Remodelling an antibody Fv interface against the chaperone NapD

Target, the chaperone NapD: MNISGVVVHTLPENAAALQEQIAALAGVEVHATQDDGRMVITIEDTPEIGPAETLMQVQNLPGVLSAAMIYNYCDE
Starting design, an antibody Fv with VH and VL each numbered sequentially along the chain shown: VH: QVQLVESGPALVKPTQTLTLTCSFSGFSLDDGGIDVSWIRQPPGKALEWLALILDDDFKSYSSSLKTRLTISKDTSKSQVVLTMTNMDPVDTATYYCARMTQEGEYYPKVADLWGRGTLVTVSS VL: QPVLTQPPSASGTPGQRVTISCSGSSSKYRRIGVSWYQQVPGTAPKLLIYGNSHTESGVPDRFSGSKSATSASLAISGLQSEDEADYYCAALVIFDGISYVFGGGTKLTVL

The structures and outcomes below are all computed, scored on the interface by a structure prediction model, and no experiment has confirmed any of them.

1. The first round makes one VH replacement in CDR-H3, tyrosine 106 to leucine. Owing to this replacement, the predicted complex neither gains nor loses noticeably, and the template stays as it was. In the template, Tyr106 bonds backbone to backbone with target Asn72. Leu106 still reaches Asn72 through its own backbone. A hydrogen bond made by the main chain depends little on the side chain, which may be why the swap costs so little.

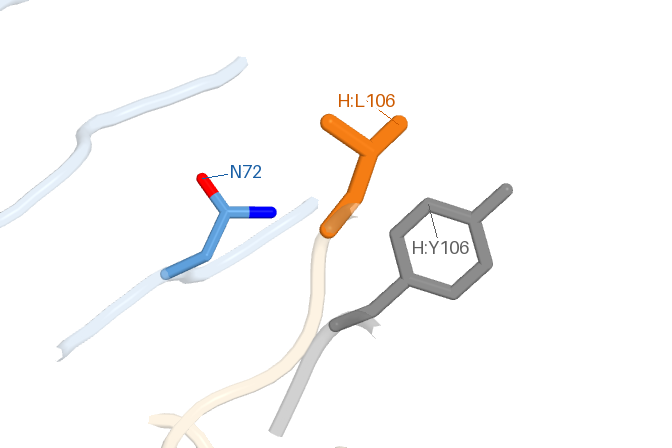
VH tyrosine 106 to leucine, with the old side chain in gray, the new one in orange and target Asn72 in blue. Only one of the repeated predictions is pictured each time, with dashes for its possible hydrogen bonds; the description keeps to bonds found in a majority of the models.

2. The next replacement is in VL CDR-L1, arginine 31 to isoleucine. The variant should bind the target less tightly than the template, by prediction, so Arg31 is kept. Arg31 lies against target Met1 and Ile3. An isoleucine might seem at home beside two nonpolar residues, yet the model finds no dependable placement for this variant, so its contacts cannot explain the decline.

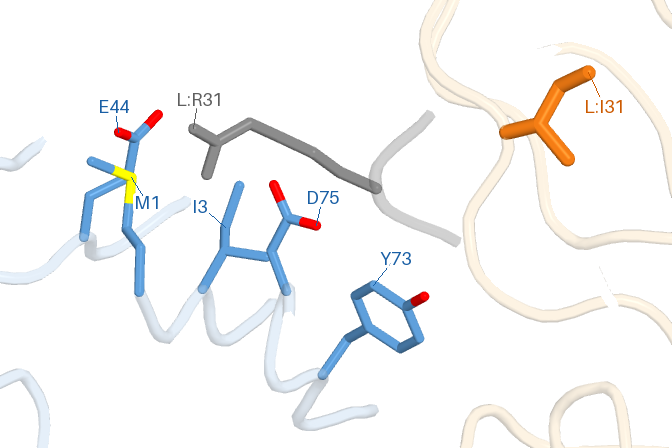
VL arginine 31 to isoleucine, laid onto the earlier design's pose, near target Met1, Ile3, Glu44, Tyr73 and Asp75.

3. This round turns to VL CDR-L3, with leucine 92 to alanine. Predicted affinity annotation (VL leucine 92 to alanine): decline from the template, which is retained. Leu92 packs against the ring of target Tyr71. Alanine keeps the nonpolar character but gives up most of the bulk, and that lost surface probably matters. The variant's pose is again unreliable, so the reading is tentative.

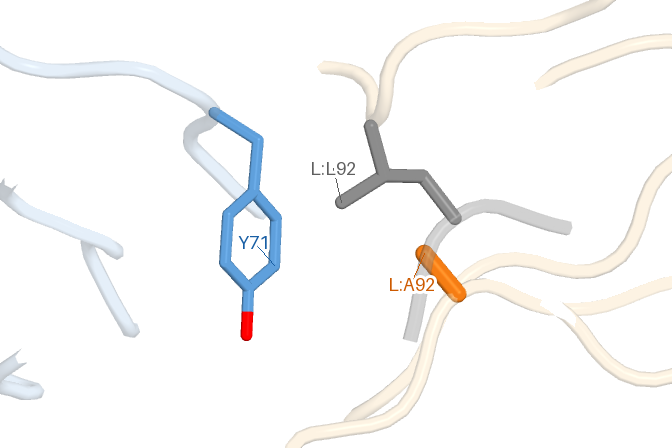
VL leucine 92 to alanine, beside target Tyr71.

4. The replacement here is in VH CDR-H3, proline 108 to glycine. Owing to it, the modelled complex strengthens by a large margin, and Gly108 enters the template. Pro108 had rested on target Tyr71; Gly108 instead bonds backbone to backbone with target Asn72. Nearby, VH Gln102 now packs on Asn72 and hydrogen-bonds to its backbone, while VH Leu54 packs on target Ile70. The packing of VH Lys109 on Ile70 and of VL Ile94 on target Val40 is lost. Proline has no backbone NH to offer and is rigid, so glycine plausibly lets the loop settle closer to Asn72.

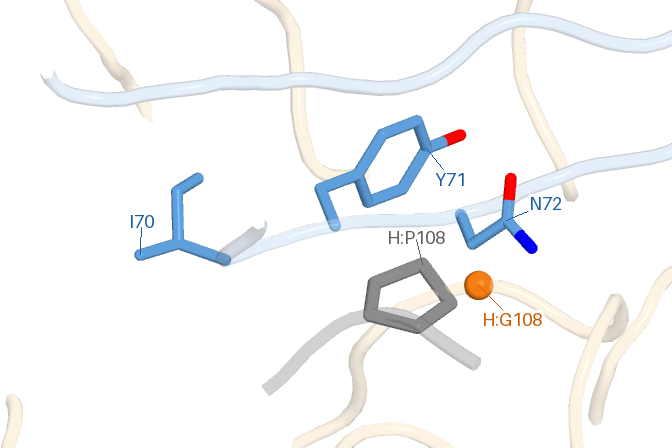
VH proline 108 to glycine, with target Ile70, Tyr71 and Asn72.

5. With Gly108 in place, VH position 106 is tried again, tyrosine 106 to glycine. The variant should bind the target less tightly than the template, the model predicts, and Tyr106 stays. In this template Tyr106 packs on target Asn2, Asn72 and Cys74 and pairs backbone to backbone with Cys74. Gly106 keeps only a backbone pairing, now with Asn72, and the contacts of VH Leu54 and Gln102 disappear too. Glycine has no side chain to pack, which likely accounts for part of the loss.

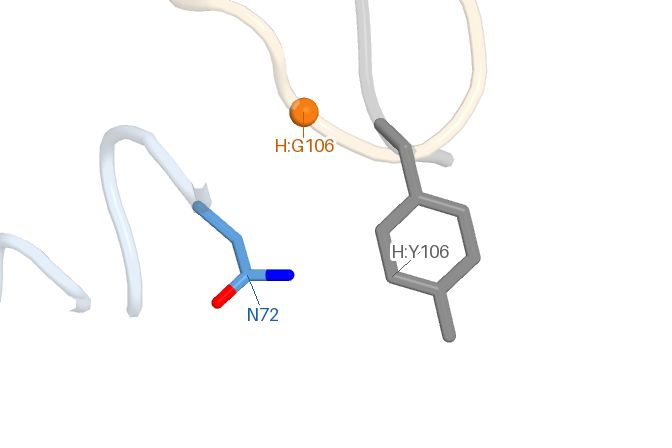
VH tyrosine 106 to glycine, with the old binder laid onto the new pose, near target Asn72.

6. Next comes VL CDR-L3, glycine 97 to proline. Predicted affinity annotation (VL glycine 97 to proline): decline from the template, which is unchanged. Gly97 pairs backbone to backbone with target His31. Pro97 makes no lasting contact with the target, and the neighboring VL Asp96 trades its own backbone bond to His31 for simple packing. Since proline lacks a backbone NH and stiffens the chain, it is probably a poor fit for a stretch that works through its main chain.

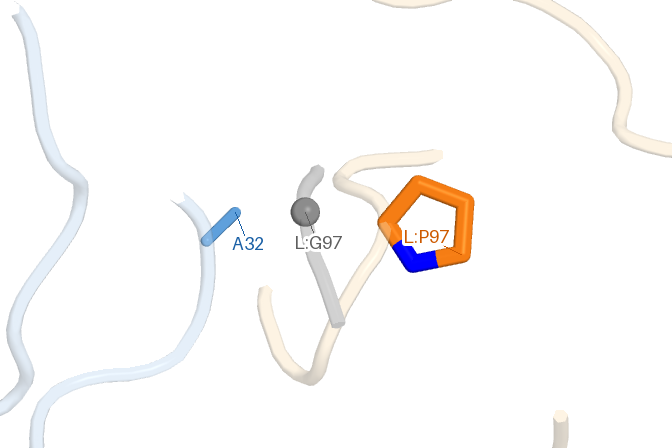
VL glycine 97 to proline, near target Ala32.

7. One position along, the replacement is VL isoleucine 98 to glycine. Owing to it, the complex weakens in the prediction, and Ile98 remains. Ile98 packs on target Val40, whereas Gly98 touches nothing steadily. VL Ile94 shifts onto target Gly5 and Val40, and VL Phe95 onto target Ile3, but backbone bonds from VL Ile32 to target Tyr73 and from Asp96 to His31 are lost. The simplest inference is that a nonpolar side chain is missed beside Val40.

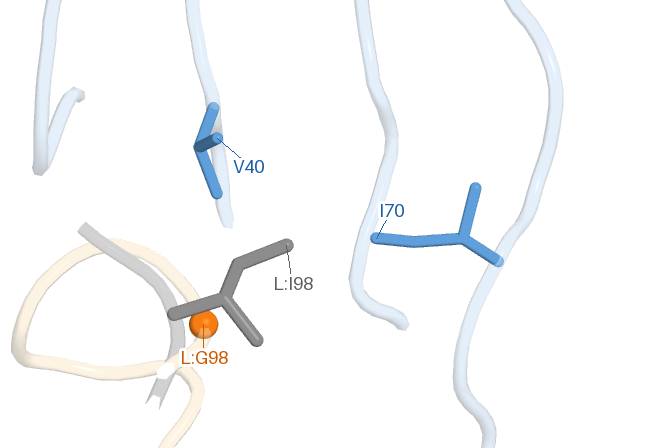
VL isoleucine 98 to glycine, near target Val40 and Ile70.

8. Back in VH CDR-H3, the replacement is glutamine 102 to methionine. The variant should bind the target less tightly than the template, on the model's estimate, so Gln102 is kept. Gln102 packs on target Asn72 and its side chain hydrogen-bonds to that residue's backbone. Met102 packs on target Met69, Ile70 and Tyr71 instead. Methionine is greasy enough for those neighbors but cannot replace the amide's hydrogen bond, and that trade appears unfavorable.

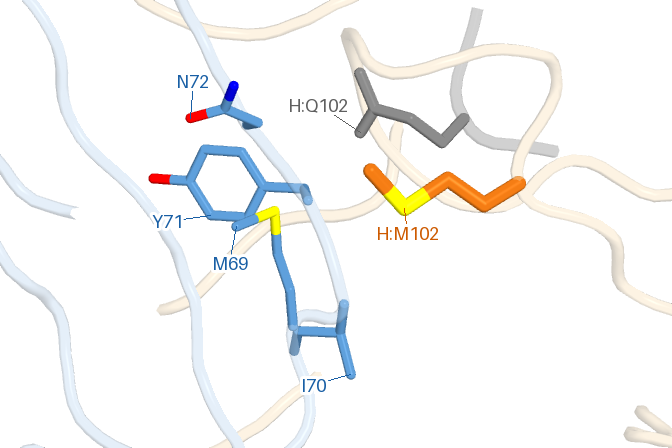
VH glutamine 102 to methionine, with target Met69, Ile70, Tyr71 and Asn72.

9. Position 98 of VL returns with a gentler replacement, isoleucine 98 to valine. Predicted affinity annotation (VL isoleucine 98 to valine): decline from the template, which carries on. Val98 still packs on target Val40, but the backbone bonds of VL Ile32 to Tyr73 and VL Asp96 to His31 go missing. Valine is slightly smaller than isoleucine, so a looser fit is possible, though the contact at the position itself does not show one.

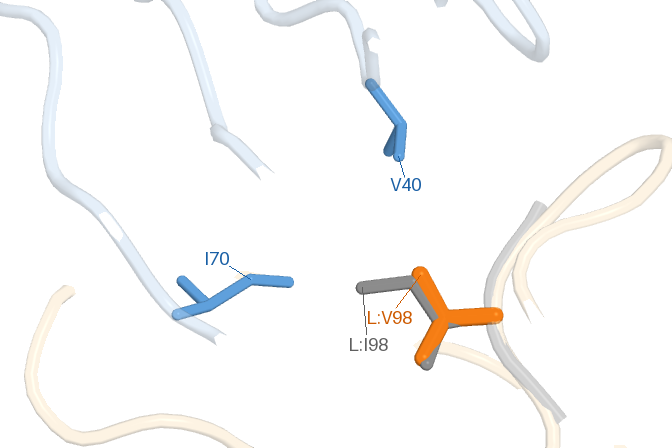
VL isoleucine 98 to valine, near target Val40 and Ile70.

10. VL position 92 is also revisited, leucine 92 to histidine. Owing to this replacement, the predicted complex weakens severely, and Leu92 stays. Where Leu92 packs on target Tyr71, His92 only grazes Ile70 and Tyr71. VH Leu54 and Gln102 also lose their contacts with Ile70 and Asn72. Histidine is aromatic but more polar than leucine, and it seems a weak substitute for a plain nonpolar side chain here.

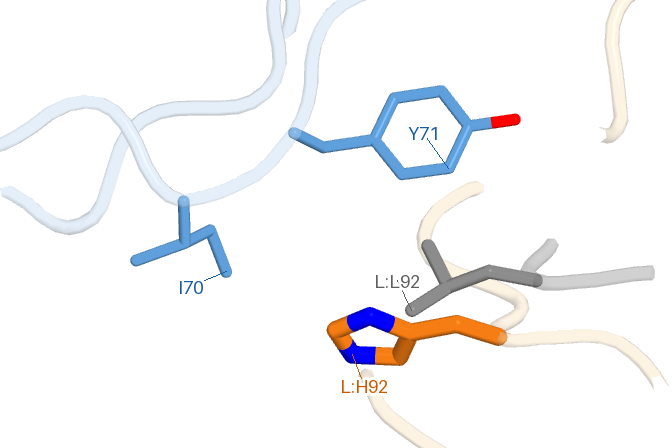
VL leucine 92 to histidine, with target Ile70 and Tyr71.

11. In VL CDR-L1, the replacement is glycine 33 to methionine. The variant should bind the target less tightly than the template, again by prediction, and Gly33 is kept. Gly33 has only slight contact with target Tyr71 and Tyr73, while Met33 packs properly on Tyr73. Even so, VH Leu54 and Gln102 let go of Ile70 and Asn72. Perhaps the larger side chain crowds a tight spot and shifts the binder, so that a local gain is paid for elsewhere.

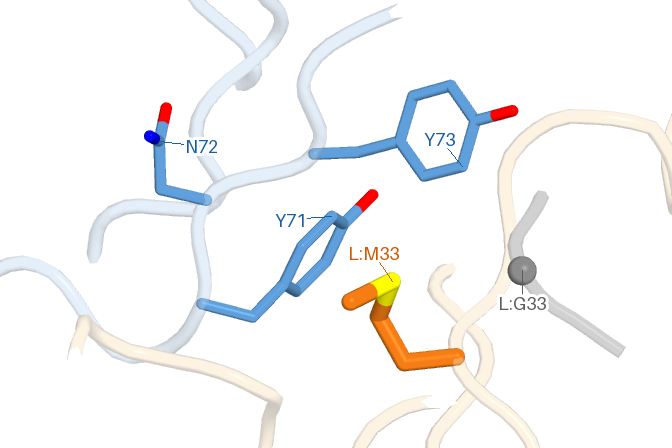
VL glycine 33 to methionine, with target Tyr71, Asn72 and Tyr73.

12. VL position 31 comes up once more, arginine 31 to glutamine. Predicted affinity annotation (VL arginine 31 to glutamine): steep decline from the template, which stands. In this template Arg31 forms a salt bridge with target Glu44. Gln31 is neutral and merely brushes target Tyr73, and the VH contacts of Leu54 and Gln102 vanish as well. Loss of the opposite-charge pairing is a likely contributor.

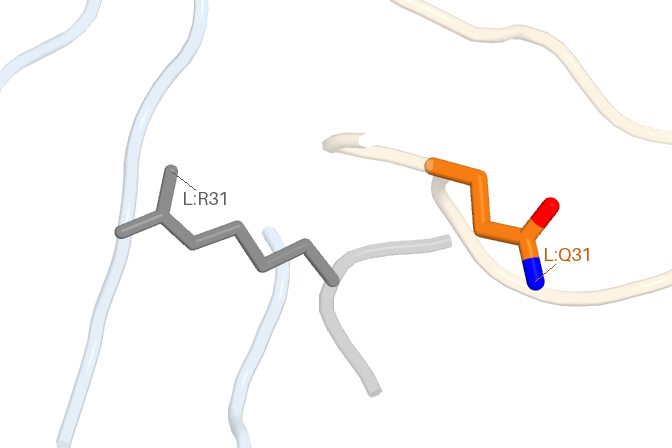
VL arginine 31 to glutamine, with the old binder laid onto the new pose and no target residue close enough to be drawn.

13. A third replacement at VL position 98 is isoleucine 98 to tyrosine. Owing to it, the complex weakens, according to the model, and Ile98 remains. Tyr98 leaves target Val40, packs on Ile70 and hydrogen-bonds to that residue's backbone. Meanwhile VH Glu105 loses its backbone bond to Asn72, and VH Tyr106 its packing on Asn2 and Asn72. The bulkier, more polar tyrosine finds partners, but seemingly at the expense of the VH loop.

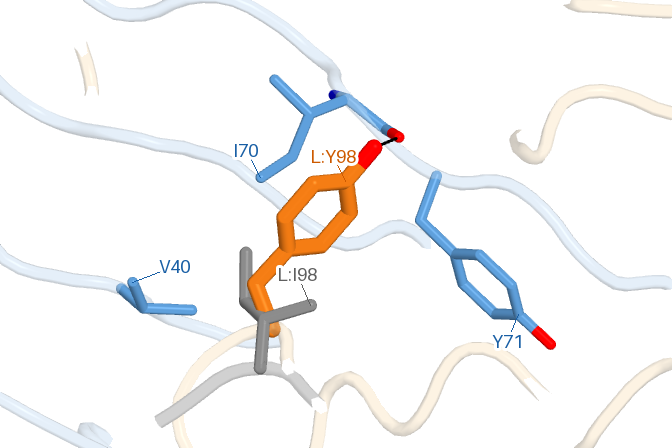
VL isoleucine 98 to tyrosine, with target Val40, Ile70 and Tyr71.

14. This round moves to VH CDR-H1, glycine 32 to aspartate. The variant should bind the target less tightly than the template, the prediction says, so Gly32 is kept. Neither Gly32 nor Asp32 has a steady contact with the target. Two distant VL backbone bonds, Ile32 to Tyr73 and Asp96 to His31, are lost, but nothing in the contacts shows how the added negative charge would cause that.

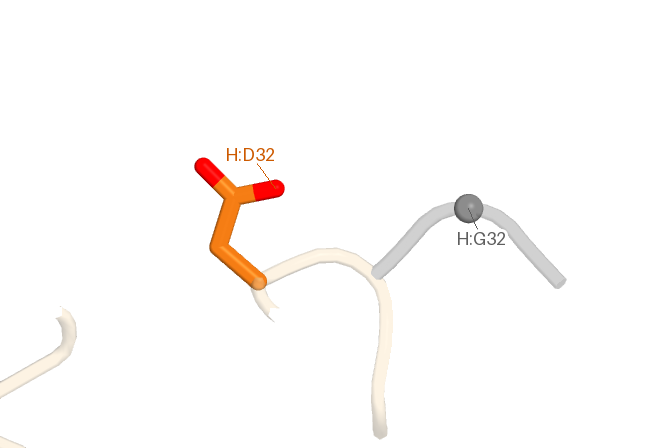
VH glycine 32 to aspartate, with the old binder laid onto the new pose and no target residue close enough to be drawn.

15. In VL CDR-L2, the replacement is asparagine 52 to methionine. Predicted affinity annotation (VL asparagine 52 to methionine): decline from the template, which is retained. Asn52 hydrogen-bonds to target Tyr73; Met52 packs on the same residue. VH Leu54 and Gln102 again lose their contacts. Methionine's side chain cannot supply the amide's hydrogen bond, and packing alone apparently does not make up for it.

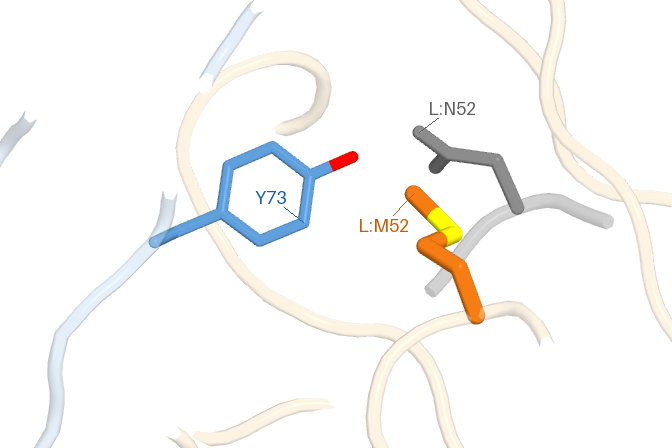
VL asparagine 52 to methionine, beside target Tyr73.

16. The replacement in VH CDR-H2 is phenylalanine 58 to glutamine. Owing to it, the modelled complex weakens greatly, and Phe58 stays. Phe58 packs on target Val7, Gln34, Arg38 and Val40. Gln58 still touches Val7, Arg38 and Val40 and adds a hydrogen bond to Gln34, yet this does not rescue it. A polar side chain probably buries less favorably than an aromatic ring between two valines.

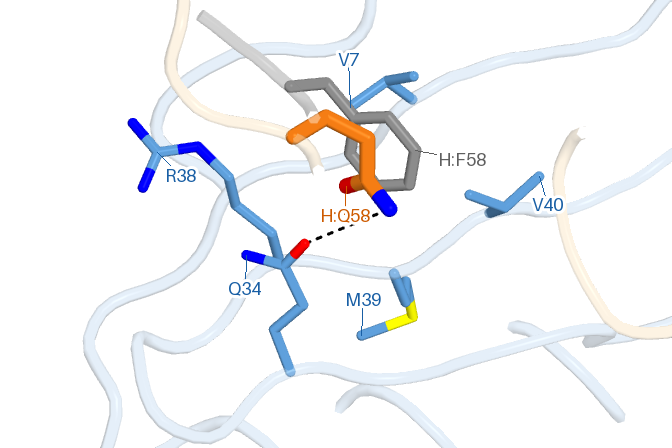
VH phenylalanine 58 to glutamine, with target Val7, Gln34, Arg38, Met39 and Val40.

17. Two positions earlier in the same loop, the replacement is VH aspartate 56 to glutamine. The variant should bind the target more tightly than the template, by a plain predicted margin, and Gln56 joins Gly108 in the template. Asp56 offers a backbone bond to target Arg38. Gln56 keeps it and also packs on target Val7, Ala68 and Ile70. VH Phe58 now reaches target Ala32, though VL Asp96 loses its backbone bond to His31. The longer, uncharged side chain is probably better suited to these nonpolar neighbors than aspartate.

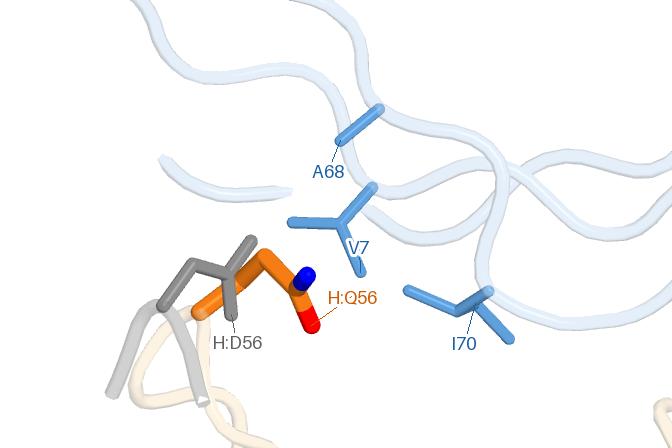
VH aspartate 56 to glutamine, with target Val7, Ala68 and Ile70.

18. This round returns to VH CDR-H3, lysine 109 to leucine. Predicted affinity annotation (VH lysine 109 to leucine): steep decline from the template, which keeps Lys109. The lysine side chain hydrogen-bonds to the backbone of target Ile70 and packs on Tyr71. Leu109 has only marginal contact with Ile70, and VH Gln56 loses its packing on Val7 and Ala68. Leucine cannot make the hydrogen bond, a probable part of the cost.

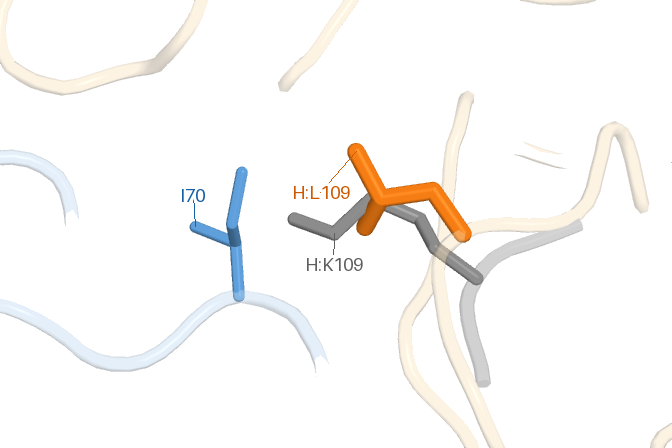
VH lysine 109 to leucine, with the old binder laid onto the new pose, near target Ile70.

The best design overall is therefore the starting Fv with two VH replacements, proline 108 to glycine and aspartate 56 to glutamine, and it is predicted to be far better than the start.

Final design, VH and VL: VH: QVQLVESGPALVKPTQTLTLTCSFSGFSLDDGGIDVSWIRQPPGKALEWLALILDQDFKSYSSSLKTRLTISKDTSKSQVVLTMTNMDPVDTATYYCARMTQEGEYYGKVADLWGRGTLVTVSS VL: QPVLTQPPSASGTPGQRVTISCSGSSSKYRRIGVSWYQQVPGTAPKLLIYGNSHTESGVPDRFSGSKSATSASLAISGLQSEDEADYYCAALVIFDGISYVFGGGTKLTVL

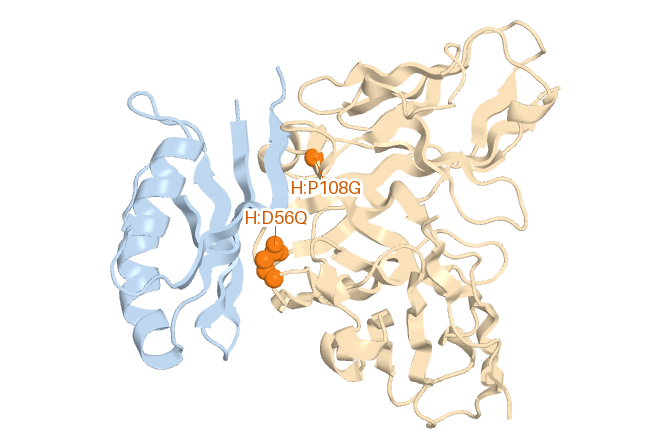
The whole final complex, with the target in pale blue, the binder in pale orange and the side chains that differ from the start as orange spheres.

What does NapD want from this binder? The predictions favor a VH CDR-H3 that follows target residues 70 to 74 closely: glycine at 108, glutamine at 102 and lysine at 109, the last two hydrogen-bonding to the target's backbone. At 106, leucine matched tyrosine before Gly108 arrived, while glycine fell short afterwards, so a side chain seems useful but its best identity is open. In CDR-H2, an aromatic at 58 and a long, neutral side chain at 56 suit the patch around Val7, Val40 and Ile70.

On VL, the predictions favor a positive charge at 31, near Glu44, and an asparagine at 52 for Tyr73. They also favor leucine at 92 against Tyr71, and isoleucine at 98, where smaller and bulkier side chains both did worse. Glycine is preferred at VL 33 and 97, and at VH 32, although the contacts leave that last preference unexplained.

What to avoid is trading a hydrogen bond for grease at VH 102, VH 109 or VL 52, and placing proline where the backbone does the work. A new local contact is no guarantee either: several replacements gained one and still declined as contacts elsewhere slipped away.